The target is a bacterial DUF1653 domain-containing protein: MKINNELFLWGQYKHYKGHSCVVIGEAMHSETLEELVIYTHDGKLWCRPKKMFLENIEIDGKIIPRFQFIETKNHMPKGKANENLL

The starting binder is a nanobody: QVQLQESGGGSVQAGGSLTLSCAASGYTSSILVVGWFRQAPGKENEGVAAIVIAYGFATYADSVKGRFTISRDNAKDTVYLRMNSLKPEDTAIYYCASDLRRRGDDSGFKYWGQGTQVTVSS

Predicted starting complex, target first:
Amino acid sequence: MKINNELFLWGQYKHYKGHSCVVIGEAMHSETLEELVIYTHDGKLWCRPKKMFLENIEIDGKIIPRFQFIETKNHMPKGKANENLL
Amino acid sequence: QVQLQESGGGSVQAGGSLTLSCAASGYTSSILVVGWFRQAPGKENEGVAAIVIAYGFATYADSVKGRFTISRDNAKDTVYLRMNSLKPEDTAIYYCASDLRRRGDDSGFKYWGQGTQVTVSS
Repeated sequence: MKINNELFLWGQYKHYKGHSCVVIGEAMHSETLEELVIYTHDGKLWCRPKKMFLENIEIDGKIIPRFQFIETKNHMPKGKANENLL
Repeated sequence: QVQLQESGGGSVQAGGSLTLSCAASGYTSSILVVGWFRQAPGKENEGVAAIVIAYGFATYADSVKGRFTISRDNAKDTVYLRMNSLKPEDTAIYYCASDLRRRGDDSGFKYWGQGTQVTVSS
């Protein structure tokens, strides 16, 4: 589900260093008025400036996203009611 | 291990209300976030709402804001989705899912219930 054109709420993202996270929401930093992304990683809640979350970065001459949206269906139940036939 | 079971689905006329429950069992103290997701016929799965269990911080899809409320009762290990002003477009199978407090586990919403059908007739 997309909160806006650029961020998928409850979407899974992969950081360019290999770890992943789930976006839970957005907030406003009360002093700087920066938009922040709230996400889960490593069993905790974290936040990061939204601009930084959505930016591209340069690694070894290549432009890649800092966080890449991932679509995963491995955990969604599909047709599982028929597997047991109870 | 965490098990989730939805209940409370059914059929209702447009404008009506339903409340879904997501009962958790197993290592429920490890639950960080519970989310509700739905899948309508012929459509991709979409998120509906989520709540951070320890703090009650809740977020909602734009399509349900003002109509749906997610809440938790931590004493009962249960999360609720109260759905008001239901529309035919809300017709779907609704699933609850959990993301856990576990270091080294970045799988996201890993544990899922089996789903409960909500049908809204015009």

The site lies largely on the target's strands, where hydrophobic Trp10, Val22, Ile24, Ile38 and Leu45 meet the nanobody's binding loops (CDR1 to CDR3) and framework. CDR3 also reaches target Ser20, Thr40 and Asp42, while the framework rests against a target loop at His75, Met76 and Pro77.

All structures and binding effects here are computed rather than measured, and they may be mistaken. Numbering runs sequentially along each chain, without an antibody scheme, and residues belong to the binder unless marked as the target's. Each design is built on and compared with the incumbent, the best so far, which is initially the starting nanobody.

## Positions 32, 52 and 102

Leu32 in CDR1 lies against target Thr40 and Gly43, Val52 in CDR2 meets target Leu45, and Arg102 in CDR3 grazes target Asp42 and Gly43. What follows from combining p.Leu32Ile, p.Val52Ala and p.Arg102Asn?

Predicted binding hardly changes, and the incumbent stays. Ile32 and Ala52 keep their predecessors' partners, which suggests some latitude among aliphatic side chains here.

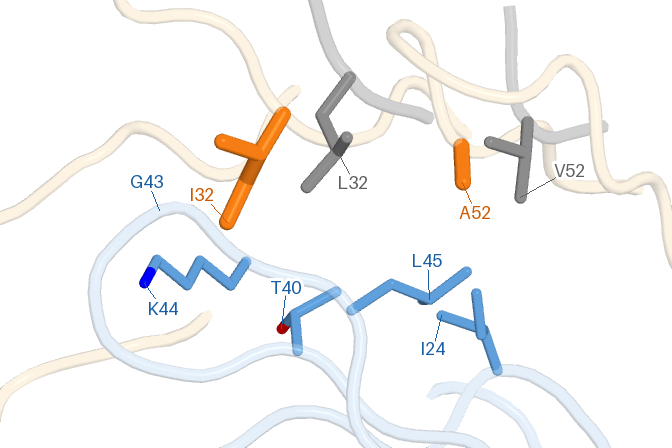
Substitutions p.Leu32Ile and p.Val52Ala near target Thr40, Gly43 and Leu45, with old side chains gray, new ones orange and target residues blue. These views use one predicted model apiece and draw its polar contacts as dashes; the text follows the consensus of the predictions, so the two can differ.

## Position 50

Ala50 in CDR2 sits against target Trp10. How does p.Ala50Phe, offering one aromatic ring to another, fare?

The calculation disfavors it and cannot place the binder with confidence. A likely reason is that the space beside the target's indole ring fits a methyl group but not a benzyl group.

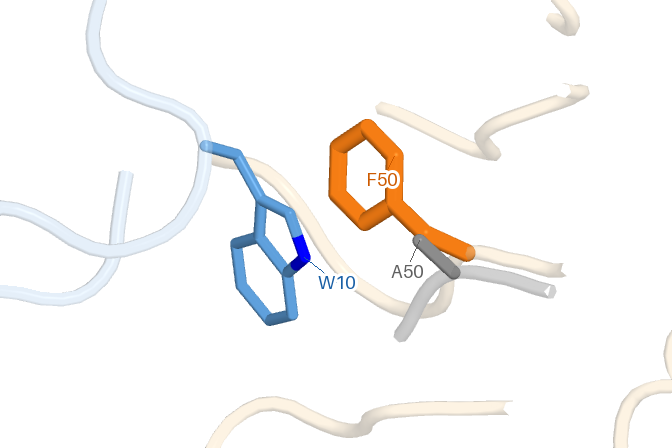
Substitution p.Ala50Phe beside target Trp10.

## Positions 32, 59 and 102

Thr59 in CDR2 hydrogen-bonds to target Trp10 and the backbone of target Ile24. Leu32 meets target Thr40 and Gly43, and Arg102 brushes target Asp42 and Gly43. What do p.Leu32Phe, p.Thr59Ile and p.Arg102Leu do together?

This design is predicted to bind more weakly, and no reliable arrangement emerges. Losing the threonine hydroxyl is a plausible cost, though the other substitutions could equally be responsible.

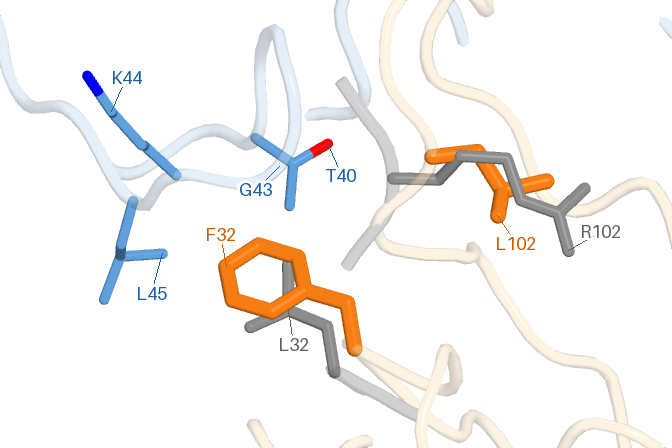
Substitutions p.Leu32Phe and p.Arg102Leu with target Thr40, Gly43, Lys44 and Leu45.

## Positions 101, 104 and 106

In CDR3, Arg101 skims target Gly43, the Gly104 backbone hydrogen-bonds to target Asp42, and Asp106 rests on target Ser20. Where do p.Arg101Ile, p.Gly104Ser and p.Asp106Tyr lead?

The calculation has no real preference, so the incumbent remains. Ser104 keeps the backbone bond, while Tyr106 meets target Gln12 and hydrogen-bonds to target His75. Further backbone bonds appear nearby, a reminder that added contacts need not tighten predicted binding.

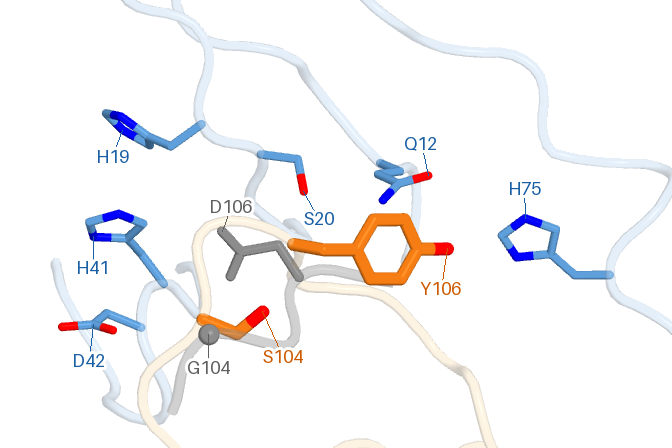
Substitutions p.Asp106Tyr and p.Gly104Ser with target Gln12, Ser20, Asp42 and His75.

## Positions 57, 108 and 109

Phe57 in CDR2 covers target Ile24 and Ile38. In CDR3, Gly108 grazes target Gln12 and Val22, and Phe109 lies on target Trp10 and Val22. What happens with p.Phe57Arg, p.Gly108Asn and p.Phe109Asn?

Computed binding is about the same, and none is kept. All three new residues lack a lasting contact, but the binder shifts, bringing Val33 and the Ala49 backbone to target Trp10. That rearrangement may offset the losses.

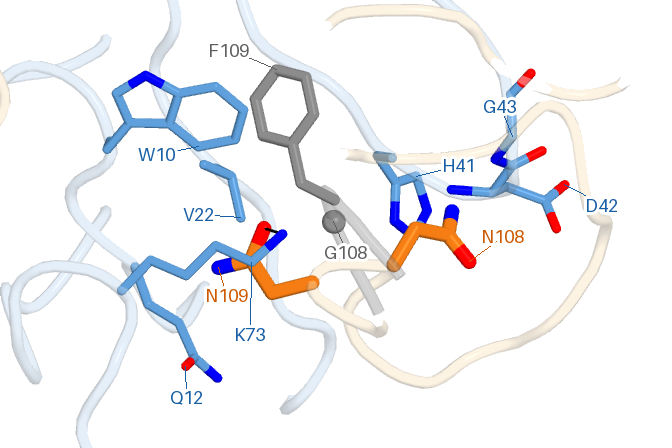
Substitutions p.Phe109Asn and p.Gly108Asn with target Trp10, Gln12 and Val22.

## Position 99

Asp99 in CDR3 hydrogen-bonds to target Thr40. What does reversing its charge with p.Asp99Lys do?

It leaves predicted binding roughly level, and aspartate stays. Lys99 lies along target Val22 and Thr40, while Phe109 loses target Val22 and Phe37 loses target Trp10. Packing by lysine's long hydrocarbon stem perhaps balances what is given up.

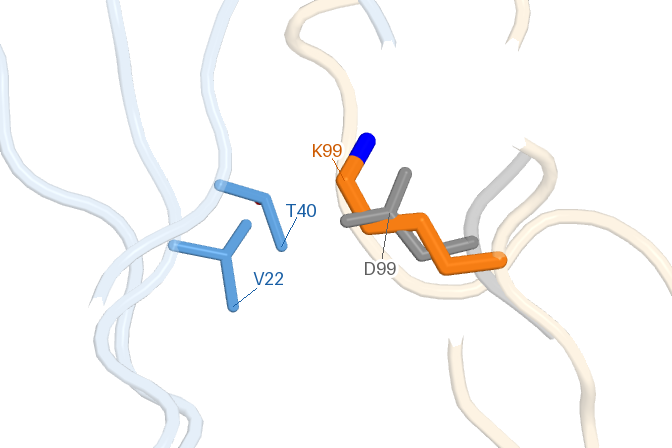
Substitution p.Asp99Lys beside target Val22 and Thr40.

## Position 57

The Phe57 ring rests on target Ile24 and Ile38. Does the hydroxyl added by p.Phe57Tyr matter?

The design is predicted to bind more tightly and becomes the incumbent. Tyr57 covers the same two isoleucines, so its contacts do not explain the gain. Possibly the hydroxyl suits a polar edge while the ring preserves the hydrophobic fit.

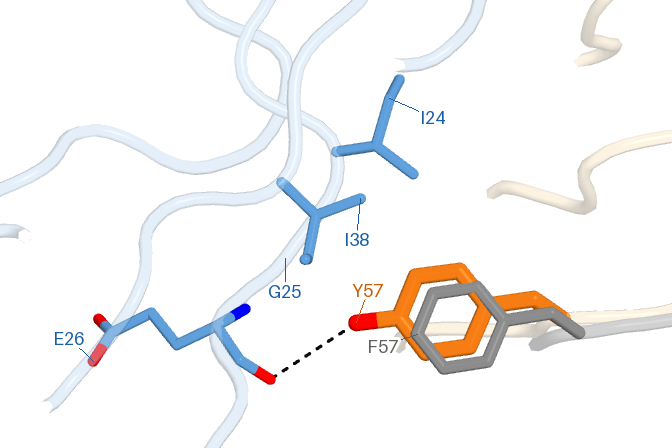
Substitution p.Phe57Tyr with target Ile24, Gly25, Glu26 and Ile38.

## Position 50 again

Ala50 still presents its methyl group to target Trp10. What comes of p.Ala50Trp?

The calculation strongly disfavors it and finds no trustworthy placement. With both phenylalanine and the larger tryptophan disfavored, crowding is the natural inference.

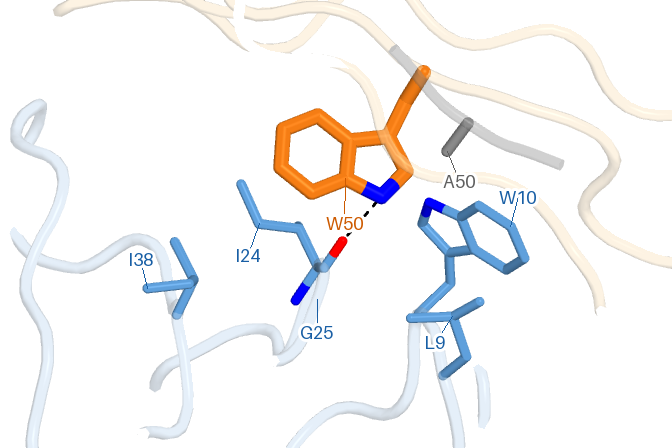
Substitution p.Ala50Trp with target Leu9, Trp10 and Ile24.

## Position 59

Thr59 touches target Trp10 and hydrogen-bonds both to it and to the backbone of target Ile24. How does p.Thr59Phe compare?

Weaker binding is predicted. Phe59 lies against target Trp10, Ile24 and Gly25 without either hydrogen bond, and the binder moves so that Tyr57 leaves its two isoleucines. The extra hydrophobic surface apparently cannot repay those losses.

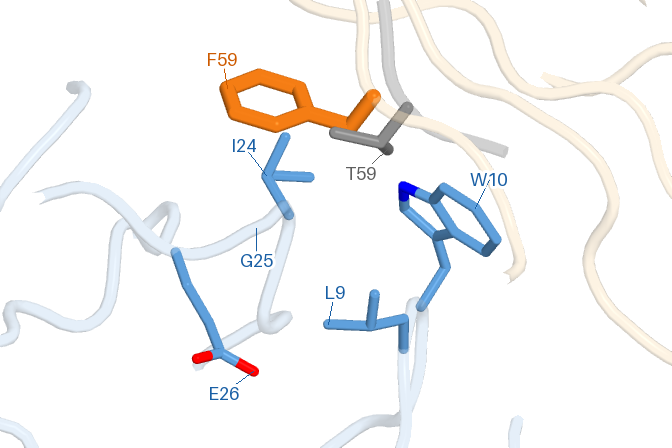
Substitution p.Thr59Phe with target Trp10, Ile24 and Gly25.

## Position 103

Arg103 in CDR3 lies against target Asp42. What is the effect of p.Arg103Lys, which keeps the positive charge?

The calculation favors it, and Lys103 joins Tyr57 in the incumbent. Lysine meets the same aspartate, while Asp106 loosens its contact with target Ser20. Either side chain complements an acid, and the contacts leave the preference unexplained.

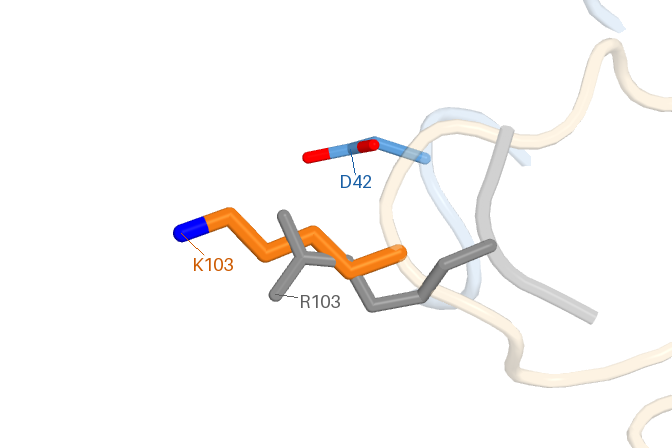
Substitution p.Arg103Lys beside target Asp42.

## Position 33

Val33 in CDR1 touches target Ile24. How does the interface respond to p.Val33Glu?

Predicted binding is much weaker, with no dependable model of the complex. Glutamate probably pays heavily for shedding water beside a hydrocarbon side chain that offers its charge no partner.

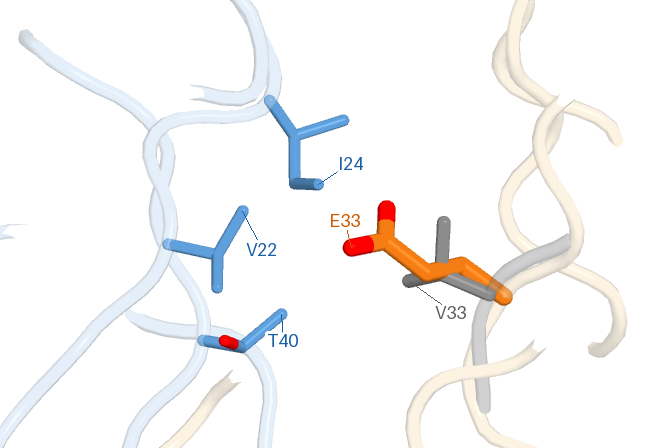
Substitution p.Val33Glu, laid onto the earlier design's pose, with target Val22, Ile24 and Thr40.

## Positions 54, 102 and 107

Ala54 in CDR2 has no steady partner, and Arg102 brushes target Asp42 and Gly43. Ser107 in CDR3 touches target Cys21 and hydrogen-bonds through its backbone to target Gln12 and Ser20. What of p.Ala54Glu, p.Arg102Lys and p.Ser107Arg?

The combination is disfavored by the calculation. Neither Glu54 nor Lys102 holds a contact, and Arg107 only grazes target Gln12. The lost backbone bonds may contribute, but this design cannot apportion the cost.

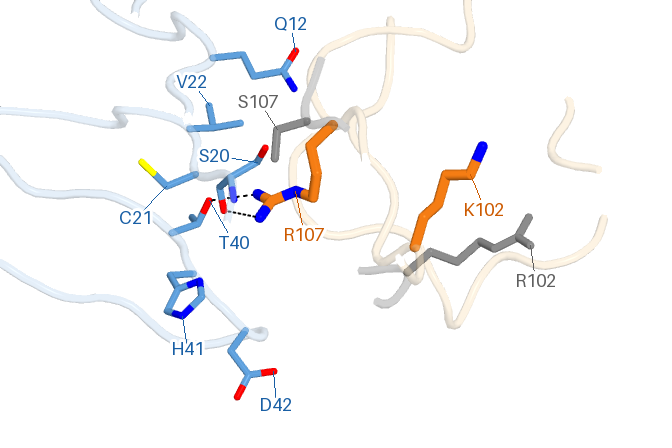
Substitutions p.Ser107Arg and p.Arg102Lys, the old binder laid onto the new pose, with target Gln12, Ser20, Cys21 and Asp42.

## Position 52

Val52 meets target Leu45. What happens when p.Val52Asn puts an amide of similar size there?

The design is predicted to bind far more weakly, and its position on the target is uncertain. Since alanine is tolerated here alongside other substitutions, polarity beside the leucine seems a likelier cause than losing valine's shape.

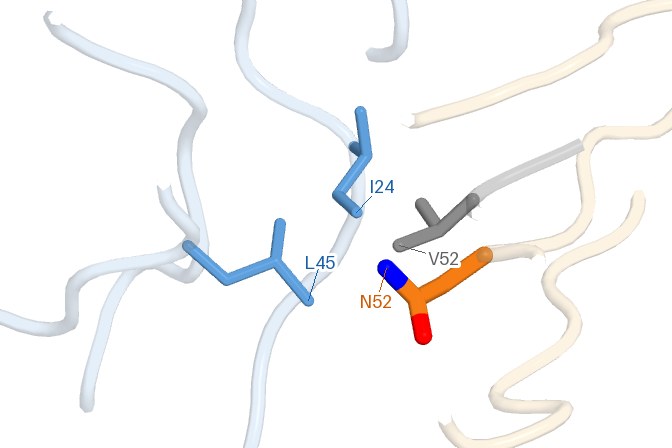
Substitution p.Val52Asn with target Ile24 and Leu45.

## Position 106

Asp106 now makes only glancing contact with target Ser20. Does p.Asp106His make a difference?

The calculation disfavors it. His106 touches the same serine just as lightly, so the contacts offer no explanation.

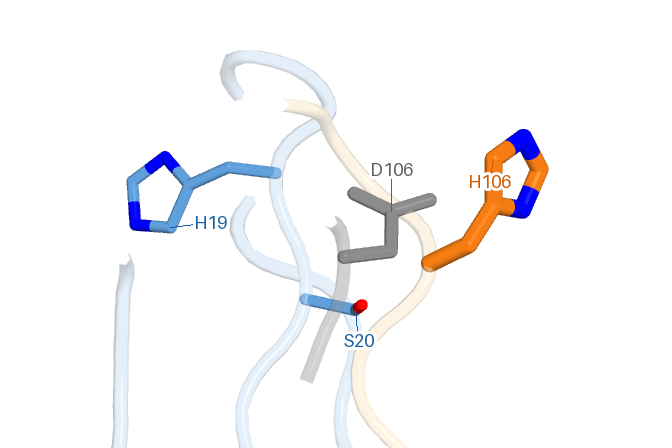
Substitution p.Asp106His near target His19 and Ser20.

## Position 107

Ser107 sits against target Cys21, its backbone bonded to target Gln12 and Ser20. How does p.Ser107Asn, also polar, fare?

It is predicted to bind more weakly. Asn107 keeps the bond to target Gln12 but gives up target Ser20 and Cys21. The loop may seat less well, with little gained elsewhere to compensate.

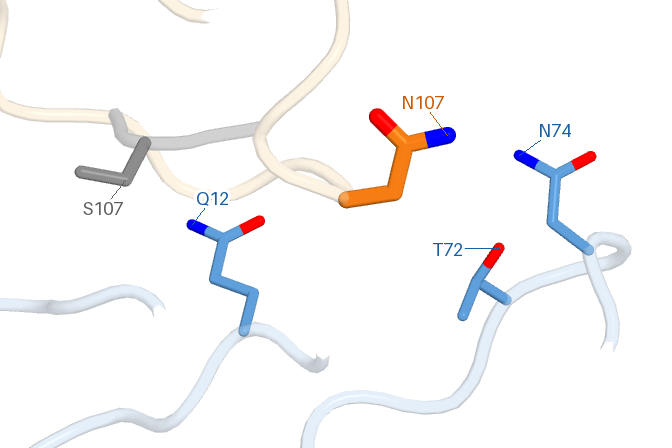
Substitution p.Ser107Asn, the old binder laid onto the new pose, with target Gln12, Thr72 and Asn74.

## Position 52 again

With Val52 resting on target Leu45, what does the extra carbon of p.Val52Ile bring?

Modelled binding weakens, although Ile52 reaches target Ile24 as well as Leu45. Taken with alanine and asparagine, this suggests a position suited to a nonpolar side chain no larger than valine.

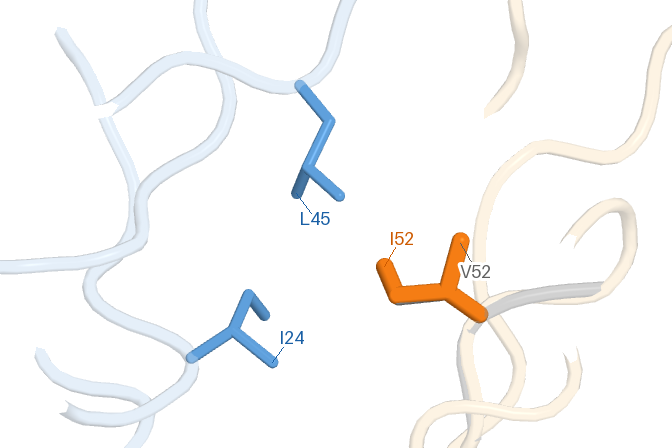
Substitution p.Val52Ile, the old binder laid onto the new pose, with target Ile24 and Leu45.

## Positions 99, 110 and 111

Asp99 hydrogen-bonds to target Thr40, while Lys110 and Tyr111, also in CDR3, have no lasting partners. What results from p.Asp99Ile, p.Lys110Asn and p.Tyr111Leu?

Tighter binding is predicted, and all three enter the incumbent. Ile99 lies on target Val22 and Thr40, Asn110 on target Pro77 and Ala81, and Leu111 on target Ala81. The binder shifts, bringing Gln1 and Val2 to target Asn82 and Tyr27 to target Leu85. Engaging this C-terminal tail may explain the gain, though no single substitution can take the credit.

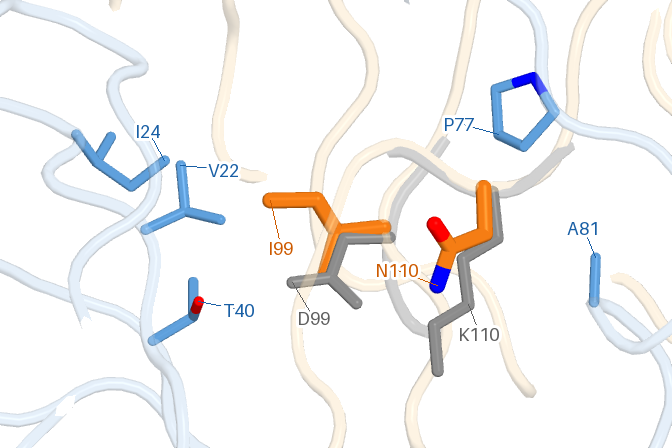
Substitutions p.Asp99Ile and p.Lys110Asn, the old binder laid onto the new pose, with target Val22, Thr40, Pro77 and Ala81.

## Position 102

Arg102 now hydrogen-bonds to the backbones of target Lys80 and Ala81, touches target Leu85, and pairs backbone to backbone with target Gly43. What does p.Arg102Lys do alone?

Predicted binding is essentially unchanged, so arginine stays. Lys102 merely brushes target Asp42 and Gly43, and several tail contacts vanish as the binder moves. New hydrogen bonds from Asp106 to target Gln12 and Ser20 may compensate.

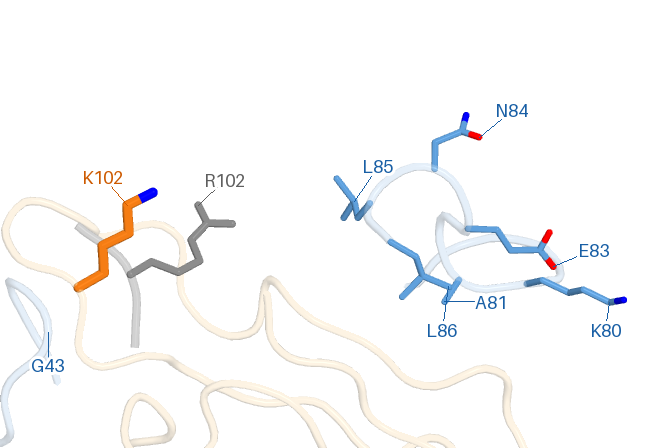
Substitution p.Arg102Lys with target Gly43, Lys80, Ala81 and Leu85.

## Position 107 again

Ser107 now hydrogen-bonds to target Thr40, besides contacting target Gln12, Ser20 and Cys21. How does p.Ser107Arg fare by itself?

The calculation finds little to choose between them, and serine remains. Arg107 only skims target Gln12, and several tail contacts go, but Asp106 takes up bonds to target Gln12 and Ser20. This handover, not seen with asparagine, may be why arginine is tolerated in this incumbent.

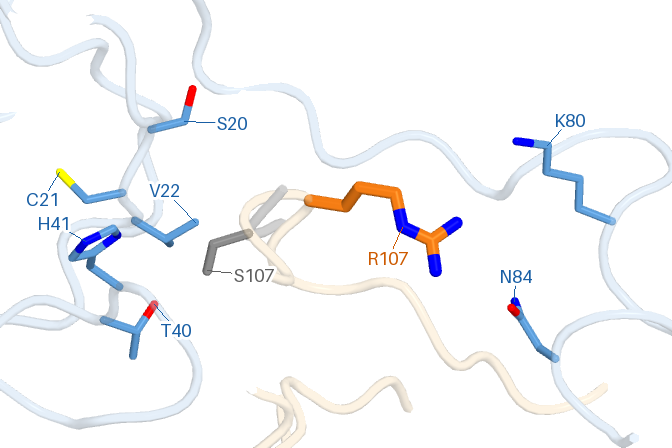
Substitution p.Ser107Arg with target Ser20, Cys21, Val22 and Thr40.

## The resulting nanobody

The best design overall has this sequence: QVQLQESGGGSVQAGGSLTLSCAASGYTSSILVVGWFRQAPGKENEGVAAIVIAYGYATYADSVKGRFTISRDNAKDTVYLRMNSLKPEDTAIYYCASILRRKGDDSGFNLWGQGTQVTVSS

It carries p.Phe57Tyr, p.Asp99Ile, p.Arg103Lys, p.Lys110Asn and p.Tyr111Leu, and is predicted to bind much more tightly than the starting nanobody. Its interface is modelled with moderate confidence.

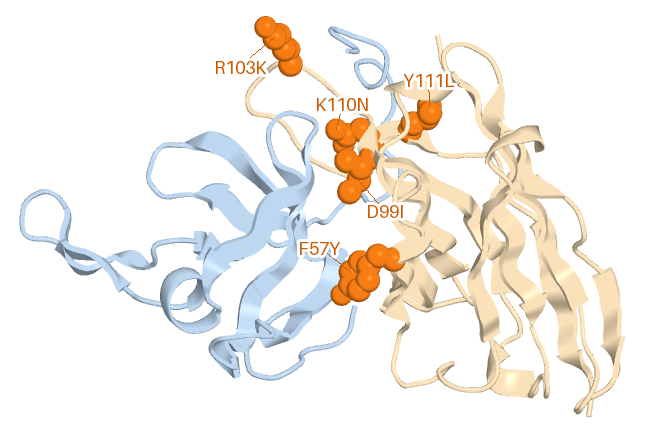
The whole final complex, target pale blue and binder pale orange, with side chains that differ from the start as orange spheres.

What, then, does this target want? Over its hydrophobic strands, the predictions favor compact nonpolar residues: Ala50 against target Trp10, Val33 against target Ile24, and Val52 against target Leu45. Beside them they favor a hydrogen-bonding threonine at 59 and a tyrosine at 57, whose ring covers target Ile24 and Ile38 and which, in the final model, also bonds to the backbone of target Glu26.

In CDR3, they favor Ile99, Asn110 and Leu111 as a set, and lysine at 103, which ends up against target Asn84 and Leu86. Hydrogen bonds to target Gln12 and Ser20 seem worth keeping, whether residue 107 or 106 supplies them, while some tail contacts appear exchangeable.

The predictions argue against aromatic bulk at 50, a negative charge at 33, a polar or larger residue at 52, a hydrophobic replacement at 59, histidine at 106 and asparagine at 107.